# An antibody Fv against the mitochondrial ATP synthase delta subunit

A phenylalanine in a loop just ahead of two helices marks this site on the delta subunit of mitochondrial ATP synthase from Neurospora crassa. Nonpolar side chains surround it, giving way to glutamates and a lysine farther along the helices.

Target sequence: AEAVADKIKLSLSLPHQAIYKSQDVVQVNIPAVSGEMGVLANHVPSIEQLKPGLVEVIEESGSNKQYFLSGGFAVVQPGSKLSINAVEGYALEDFSAEAVRAQIAEAQKIVSGGGSQQDIAEAQVELEVLESLQAVLK

Starting antibody Fv: VH: QVQLVQSGAEVKKPGASVKVSCKASGYSFTLYHMHWVRQAPGQGLEWMGRIFPLLNITKYAPRLQDRVTMTRDTSTSTVYMELSSLRSEDTAVYYCARLEFIGENYWGQGTTVTVSS VL: DVVMTQSPLSLPVTLGQPASISCKSSQSLLLSNGINFLNWFQQRPGQSPRRLIYWASNRDSGVPDRFSGSGSGTDFTLKISRVEAEDVGVYYCMQDLGESYTFGQGTRLEIK

Here is the predicted structure of the unmutated complex.
């Protein structure tokens, strides 16, 4: 494999900062609405909406960086460029698995009929995010 | 050792805005809703709204929704409540509170906001 | 909004005697899972509110057993079996079922 073909230029932006700014990485795994997908060099151009979930960045050093995004979009451009714009994002170690379990229980009570249709819909969004977190925390 | 520490007292004129802060410590800040409740002198408690910091989702009491904005800064574990177009009836003690259905409740110390001409 | 109505609004009580506070909601607070989303708060003079009871009848941690909650649907009661001097303050019921949380007007408990 050619060395140029093994890299993708990642720009990963959160509302308050750029975590990666056109930086060469080996692979980025994203939680697209269409399904979990891995983006490598020479990936076909695409636009993907992101559901809440884990973004994994495999760096040239071999290290794996993980970020939880609550939504956003990813654009794969010609020239092995990937831009991710998140709604919100957090380092995975910022979360307590115990707190996530407790908050899932709280949200489930609202979903099971604890309020207006708007309250239930909001709680369903919160629950989906919390369950995605639970799935990736040990 | 959950703590909610609020900013100091404010004196404002009618028509101005006030922004009260509430700094949280001792728990996973983003995973718990933060509520704001106010109490006018000699009056009862009034729920103003809540924010879910993880997703920045807010819900406001309908009576106040046109004038209240809740925001947060996750890097400092701080929630803000801003009330605009102040009137004399907005004079109150403003509390932040972490309210759970079954879990522990925690309240800030309160911030007195006085609106006078 | 769900309207919460307390009675009485002023409650003078002799030390050691029981006290009872009523709270009525404009809509049922009982969910299909059997839970009533009704809370009782105490606010002592000069202090922030403190929750005493959740789900209509469950005491919070550290709340003396002389406090008890009862009721279902739209009618709820807070009872203090033997009033002590430290119980002076204002008591609020609050619903956390509806679109917005709402409090009752408050009941001022005083020692005669």
């Amino acid at each position: 494999a050619e060395a140029v073909a093994d890299k993708i230029k990642l720009s990963l932006s959160l509302p308050h900062q750029a975590i990666y700014k056109s930086q060469d990485v080996v692979q980025v795994n994203i939680p697209a609405v269409s399904g979990e997908m891995g983006v490598l060099a020479n990936h076909v151009p695409s636009i993907e909406q992101l559901k809440p979930g884990l973004v994994e960045v495999i760096e040239e050093s071999g290290s794996n960086k993980q970020y939880f995004l609550s939504g956003g979009f990813a654009v794969v451009q010609p020239g092995s460029k990937l831009s991710i714009n998140a709604v919100e994002g957090y380092a995975l170690e910022d979360f307590s698995a115990e707190a996530v379990r407790a908050q899932i229980a709280e949200a489930q009570k609202i979903v099971s009929g604890g309020g207006s249709q708007q309250d239930i819909a909001e709680a369903q969004v919160e629950l989906e995010v919390l369950e995605s977190l639970q799935a990736v925390l040990k | 050792q959950v703590q909610l520490v609020q900013s100091g007292a404010e004196v404002k004129k009618p028509g101005a805005s006030v922004k009260v802060s509430c700094k949280a410590s001792g728990y996973s800040f983003t995973l718990y809703h933060m509520h704001w409740v106010r109490q006018a002198p000699g009056q009862g408690l009034e729920w103003m709204g809540r924010i879910f910091p993880l997703l920045n989702i807010t819900k406001y009491a309908p009576r106040l929704q046109d004038r209240v904005t809740m925001t947060r800064d996750t890097s400092t574990s701080t929630v803000y409540m801003e009330l605009s177009s102040l009137r004399s009836e907005d004079t109150a003690v403003y509390y932040c509170a972490r309210l759970e259905f079954i879990g522990e409740n925690y309240w800030g110390q309160g911030t007195t906001v006085t609106v006078s001409s | 909004d769900v309207v919460m109505t307390q009675s009485p609004l002023s409650l003078p009580v002799t030390l050691g005697q029981p006290a009872s506070i009523s709270c009525k909601s404009s809509q049922s607070l009982l969910l299909s899972n059997g839970i009533n989303f009704l809370n009782w708060f105490q606010q002592r003079p000069g202090q922030s509110p403190r929750r005493l009871i959740y789900w209509a009848s469950n005491r919070d941690s550290g709340v003396p057993d002389r406090f008890s909650g009862s009721g279902s649907g739209t009618d709820f009661t807070l009872k203090i079996s033997r009033v002590e001097a430290e119980d002076v303050g204002v008591y609020y019921c609050m619903q956390d079922l509806g679109e917005s949380y709402t409090f009752g007007q408050g009941t001022r408990l005083e020692i005669k």

All structures and binding effects here are computed, and experiments would be needed to confirm them. Numbering is sequential along each chain. Antibody residues are marked VH or VL, and unmarked residues belong to the target.

## CDR-H1 and CDR-H2 around Phe95 and Val129

Trial 1 puts phenylalanine in place of VH Leu31, and predicted affinity falls sharply. The leucine, in CDR-H1, rests against Phe95, Ala99 and Val100. With phenylalanine the antibody cannot be placed reliably on the target, so there are no new contacts to read. The rigid ring may be too large for this spot.

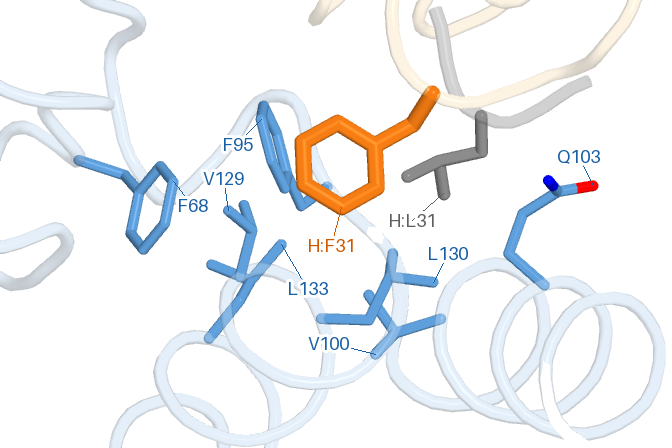
Phenylalanine (orange) in place of VH Leu31 (gray), with target residues including Phe95, Val100 and Leu130 in blue. Only one of the repeated predictions is pictured each time, with dashes for its possible hydrogen bonds; only those that persist from model to model count as bonds in the text.

Trial 2 combines tryptophan in place of VH Leu55 with serine in place of VL Leu97, and the pair is expected to hurt, though with some doubt. The CDR-H2 leucine touches Ser70, Glu126 and Val129, whereas tryptophan keeps only Glu126. VL residue 97 just grazes the target in either form. The antibody shifts, and VH His33 loses its hydrogen bond to Glu126. The bulky indole is the likelier cause, but neither substitution is tested alone.

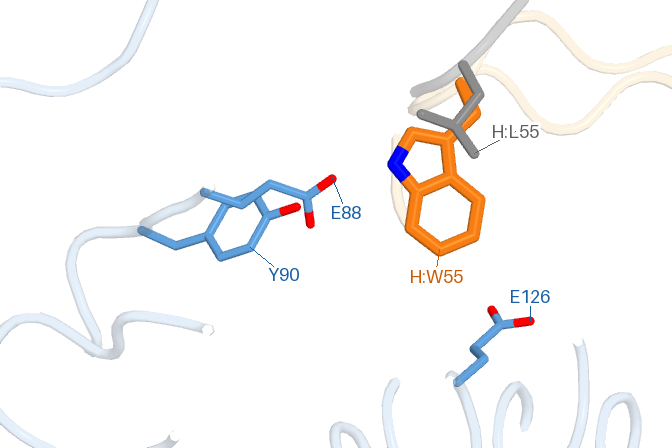
Tryptophan in place of VH Leu55 near Glu88, Tyr90 and Glu126, with the old binder overlaid on the new pose.

With valine in place of VH Leu31, trial 3 is predicted to bind better. Valine keeps Phe95 and Ala99 and exchanges Val100 for Gln103 and Leu130, while VH Phe52 also reaches Leu130. A shorter side chain that is still nonpolar may let both loops settle against the helices. This becomes the working design.

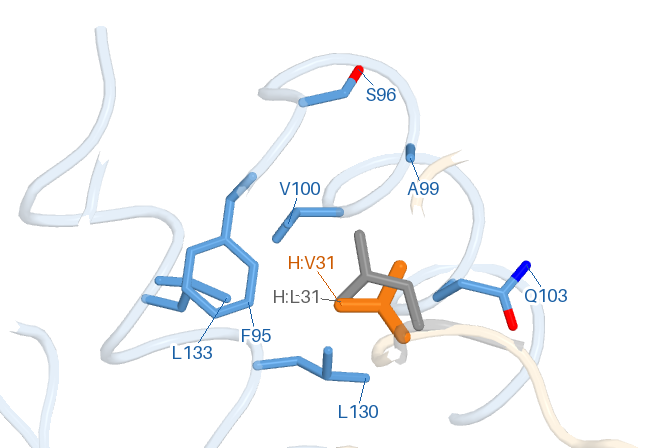
Valine in place of VH Leu31, with Phe95, Ala99, Gln103 and Leu130.

## The charged stretch of the helices

Trial 4 has leucine in place of VH Phe101, and predicted affinity probably falls. In CDR-H3, the phenylalanine lies against Glu106 and hydrogen-bonds to it through its own backbone. Leucine touches Glu106 and Lys109 but lacks that bond. The pose also moves, taking VH Val31 off Gln103 and Leu130, and new hydrogen bonds from VH Ser28 and VH His33 do not seem to compensate.

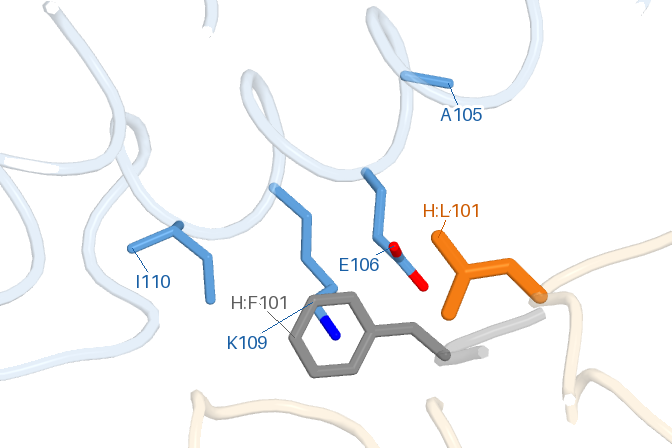
Leucine in place of VH Phe101, beside Ala105, Glu106, Lys109 and Ile110.

Tyrosine in place of VH Lys59, in trial 5, is expected to hurt slightly. This CDR-H2 lysine forms a salt bridge with Asp119. Tyrosine lies against Asp119 and Glu126 and hydrogen-bonds to the latter, but a positive charge may suit this acidic patch better. VH Val31 again loses Gln103 and Leu130, which could also contribute.

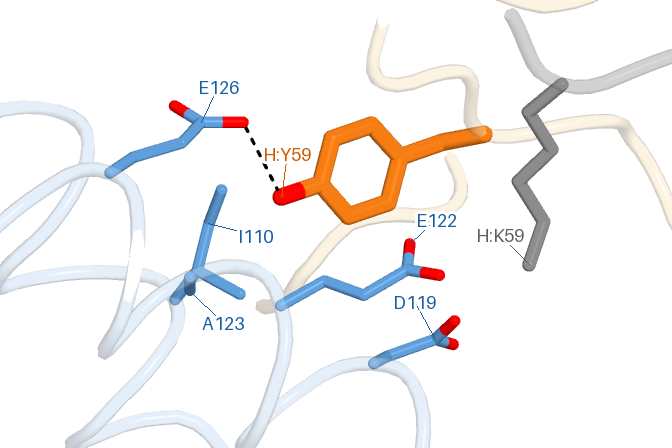
Tyrosine in place of VH Lys59, with Asp119, Glu122 and Glu126.

## The borders of the nonpolar patch

Trial 6, with arginine in place of VH Tyr27 and isoleucine in place of VH Thr30, is predicted to bind worse. The tyrosine has no lasting contact, whereas arginine hydrogen-bonds to the backbone of Glu93 and Phe95 and touches Ser96. Isoleucine keeps threonine's contact with Tyr90 and adds Phe95. However, VH Leu54 loses Phe95, and VH Val31 and VH Tyr32 lose Gln103. The new contacts may come at the expense of better ones, though neither substitution can be singled out.

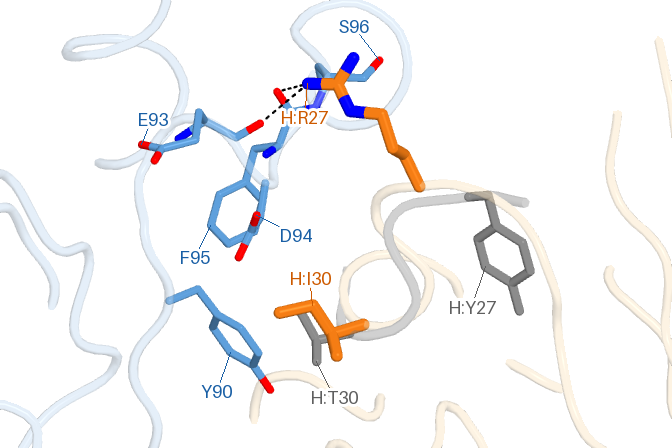
Arginine in place of VH Tyr27 and isoleucine in place of VH Thr30 near Tyr90, Glu93 and Phe95, with the old binder overlaid on the new pose.

Trial 7 puts histidine in place of VH Leu55, and predicted affinity falls steeply. In the working design the leucine lies on Val125, Glu126 and Val129, but histidine yields no dependable model of the complex. Together with the earlier tryptophan, this suggests that the spot prefers an aliphatic side chain to a polar or bulky ring.

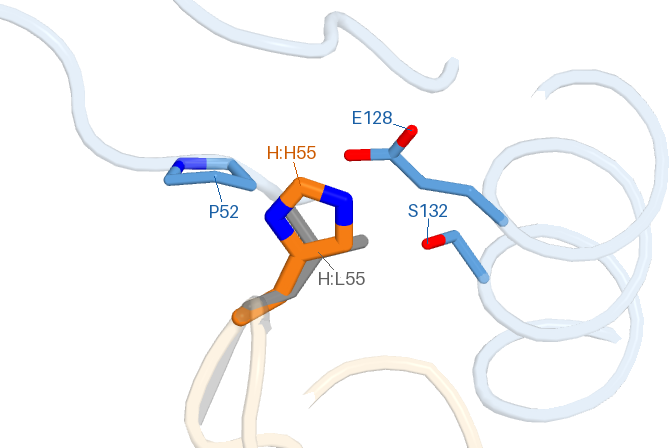
Histidine in place of VH Leu55 near Pro52, Glu128 and Ser132, with the old binder overlaid on the new pose.

## CDR-H1 and CDR-L1 at opposite ends of a helix

Trial 8 restores leucine in place of VH Val31 and adds aspartate in place of VL Leu31, leaving predicted affinity about the same. The VH leucine returns to Phe95, Ala99 and Val100, giving up Gln103 and Leu130. In CDR-L1, leucine touches Gly113 and Gly114, while aspartate finds no stable partner. Elsewhere VH Arg50 gains a salt bridge to Asp119, which may offset the loss of valine. Neither substitution is kept.

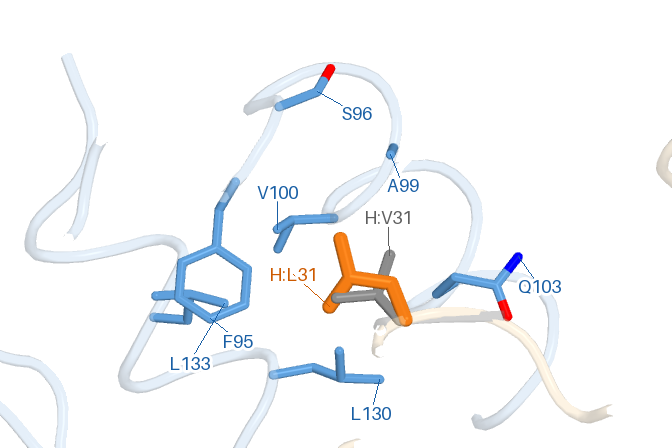
Leucine in place of VH Val31, with Phe95, Ala99, Val100 and Leu130.

Trial 9 pairs leucine in place of VH Tyr32 with glutamine in place of VL Leu31, and predicted affinity rises. The new leucine touches Ala99 and Gln103, just as tyrosine does. Glutamine trades the glycine contacts for a hydrogen bond to the backbone of Lys109, plausibly a good match near a helix end, where carbonyls are often exposed. VH Ser28 also gains hydrogen bonds to the backbone of Asp94 and Ser96. The credit cannot be divided, and both substitutions enter the working design.

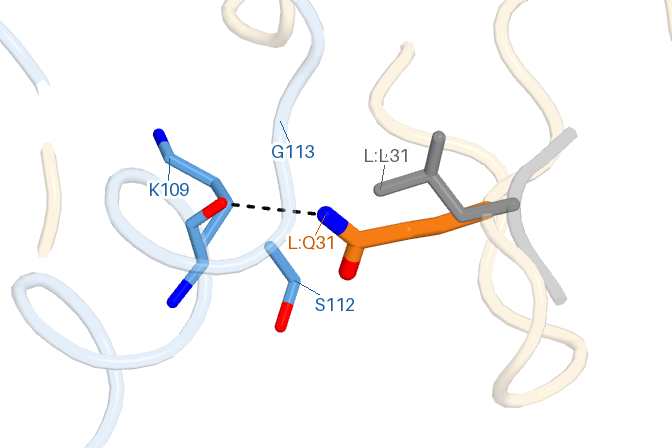
Glutamine in place of VL Leu31 near Lys109, Ser112 and Gly113, with the old binder overlaid on the new pose.

## CDR-H3 and CDR-L3 at Glu106 and Lys109

Aspartate in place of VH Glu100, in trial 10, is expected to make little difference. The glutamate only brushes Gln103 and Glu106. Aspartate makes firmer contact with Glu106 but brings like charges together, and VL Asp96 also comes near that acid. Contact and repulsion may roughly cancel, and the glutamate stays.

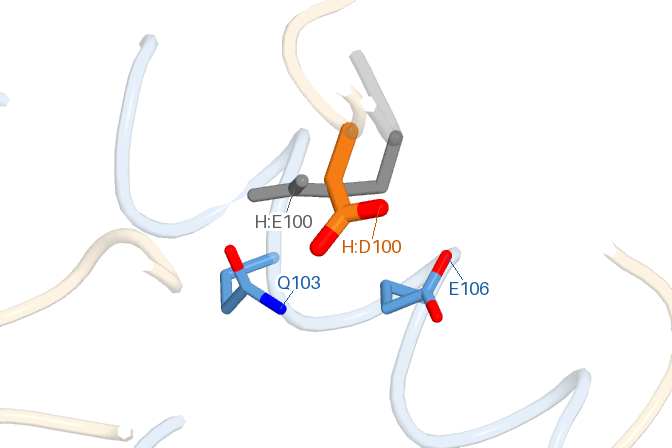
Aspartate in place of VH Glu100, beside Gln103 and Glu106.

Trial 11, with serine in place of VH Phe101, is predicted to bind slightly better. By now the phenylalanine has no persistent contact with the target, and serine restores the bond from this residue's backbone to Glu106, although VH Leu32 and VH His33 lose interactions with Gln103. Since leucine lacked that bond in trial 4, backbone placement may matter more here than nonpolar bulk. Serine is carried forward.

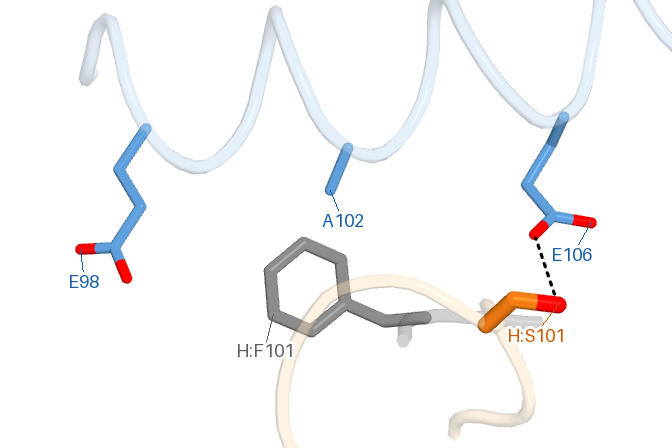
Serine in place of VH Phe101, with Glu98, Ala102 and Glu106.

In trial 12, tryptophan in place of VL Asp96 is expected to hurt. This CDR-L3 aspartate sits near the like charge of Glu106 but forms a salt bridge with Lys109. Tryptophan lies against both and keeps a hydrogen bond from its backbone to Lys109, yet the salt bridge goes, as do the bonds made by VH Ser101 and VL Gln31. That polar network seems to be worth more than relief from the repulsion.

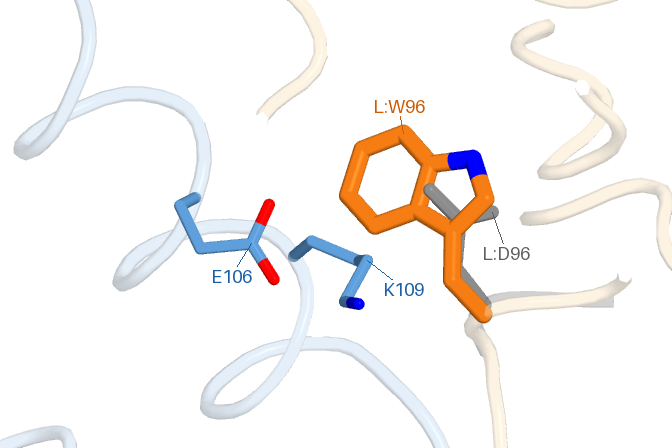
Tryptophan in place of VL Asp96, beside Glu106 and Lys109.

## The pocket beside Phe95

Trial 13 puts asparagine in place of VH Val31 and is predicted to bind far worse. Valine now nestles among Phe95, Ala99, Val100 and Leu130, of which asparagine keeps only Phe95. The side chains are similar in size, so polarity is the likely problem: an amide would shed water here with little to bond to in return.

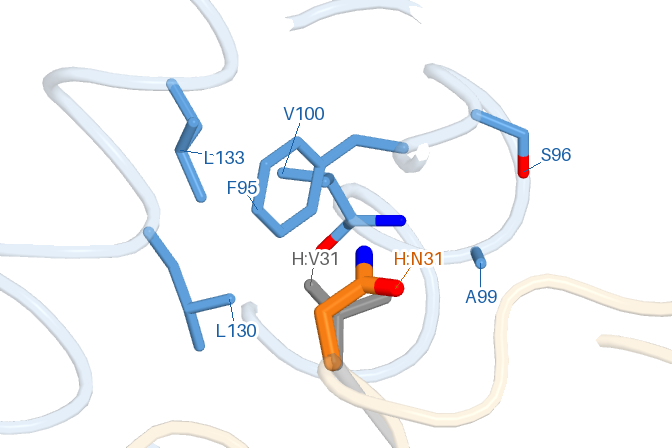
Asparagine in place of VH Val31, with Phe95, Ala99, Val100 and Leu130.

## Along the helix from Ala102 to Ser112

Trial 14 brings histidine in place of VH Glu100 and arginine in place of VL Gln31, and predicted affinity probably falls. Histidine keeps the glutamate's contact with Glu106, touches Ala102 and hydrogen-bonds to its backbone. Arginine retains the bond to the Lys109 backbone, leans on that lysine and adds a bond to Ser112. However, VL Asp96 loses its salt bridge to Lys109. That loss may outweigh the gains, and either substitution could be responsible.

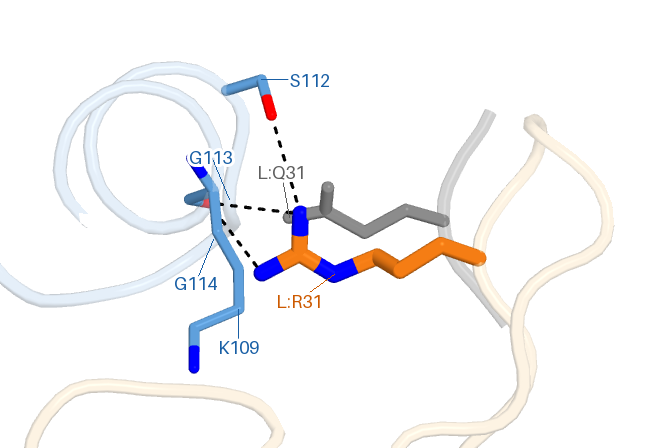
Arginine in place of VL Gln31, with Lys109, Ser112, Gly113 and Gly114.

With tryptophan in place of VH Arg50, trial 15 leaves predicted affinity essentially unchanged. The CDR-H2 arginine only skims Ile110, and tryptophan does little more at Ile110 and Glu126. VH His33 gains contacts while VH Leu54 and VH Thr74 lose some. The position seems too loosely engaged for the exchange to matter, and arginine stays.

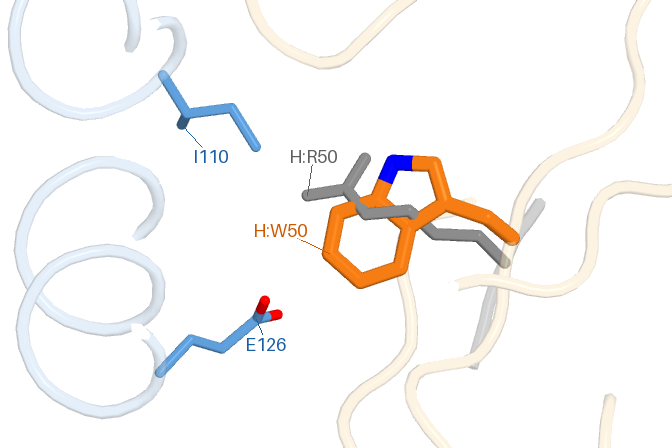
Tryptophan in place of VH Arg50, near Ile110 and Glu126.

## The whole interface

The best design is that of trial 11. It carries valine in place of VH Leu31, leucine in place of VH Tyr32, serine in place of VH Phe101 and glutamine in place of VL Leu31. It is predicted to bind far better than the starting Fv, and its interface is modelled with confidence.

Final design: VH: QVQLVQSGAEVKKPGASVKVSCKASGYSFTVLHMHWVRQAPGQGLEWMGRIFPLLNITKYAPRLQDRVTMTRDTSTSTVYMELSSLRSEDTAVYYCARLESIGENYWGQGTTVTVSS VL: DVVMTQSPLSLPVTLGQPASISCKSSQSLLQSNGINFLNWFQQRPGQSPRRLIYWASNRDSGVPDRFSGSGSGTDFTLKISRVEAEDVGVYYCMQDLGESYTFGQGTRLEIK

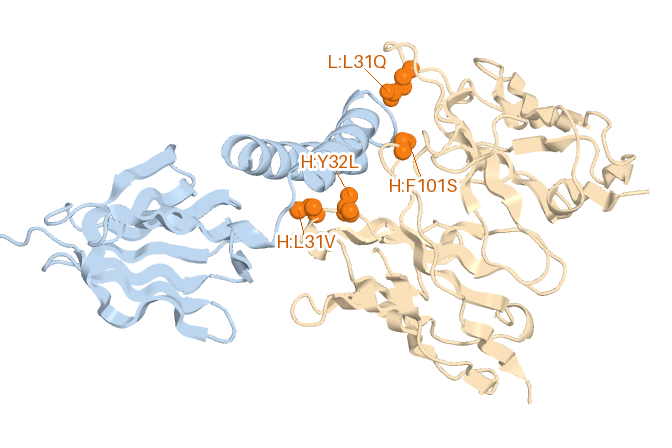
The final complex, with the target pale blue, the binder pale orange and the side chains that differ from the start as orange spheres.

The predictions favor compact aliphatic side chains on the target's nonpolar patch: VH Val31 among Phe95, Ala99, Val100 and Leu130, and VH Leu55 against Pro52 and Val129. VH Leu32 adjoins them on Ala99. VH Phe52 and VH Leu54 extend this packing, and VH Ser28 and VH His33 add hydrogen bonds, though no trial varies these last four.

On the charged stretch, the predictions favor specific polar partners: an acid at VL position 96 for Lys109 and, more mildly, lysine at VH position 59 for Asp119 and serine at VH position 101, whose backbone bonds to Glu106. Glutamine at VL position 31 suits the Lys109 backbone, although its benefit is seen only together with VH Leu32.

They disfavor phenylalanine or asparagine at VH position 31, histidine and possibly tryptophan at VH position 55, and larger side chains that add contacts at the cost of existing packing or salt bridges.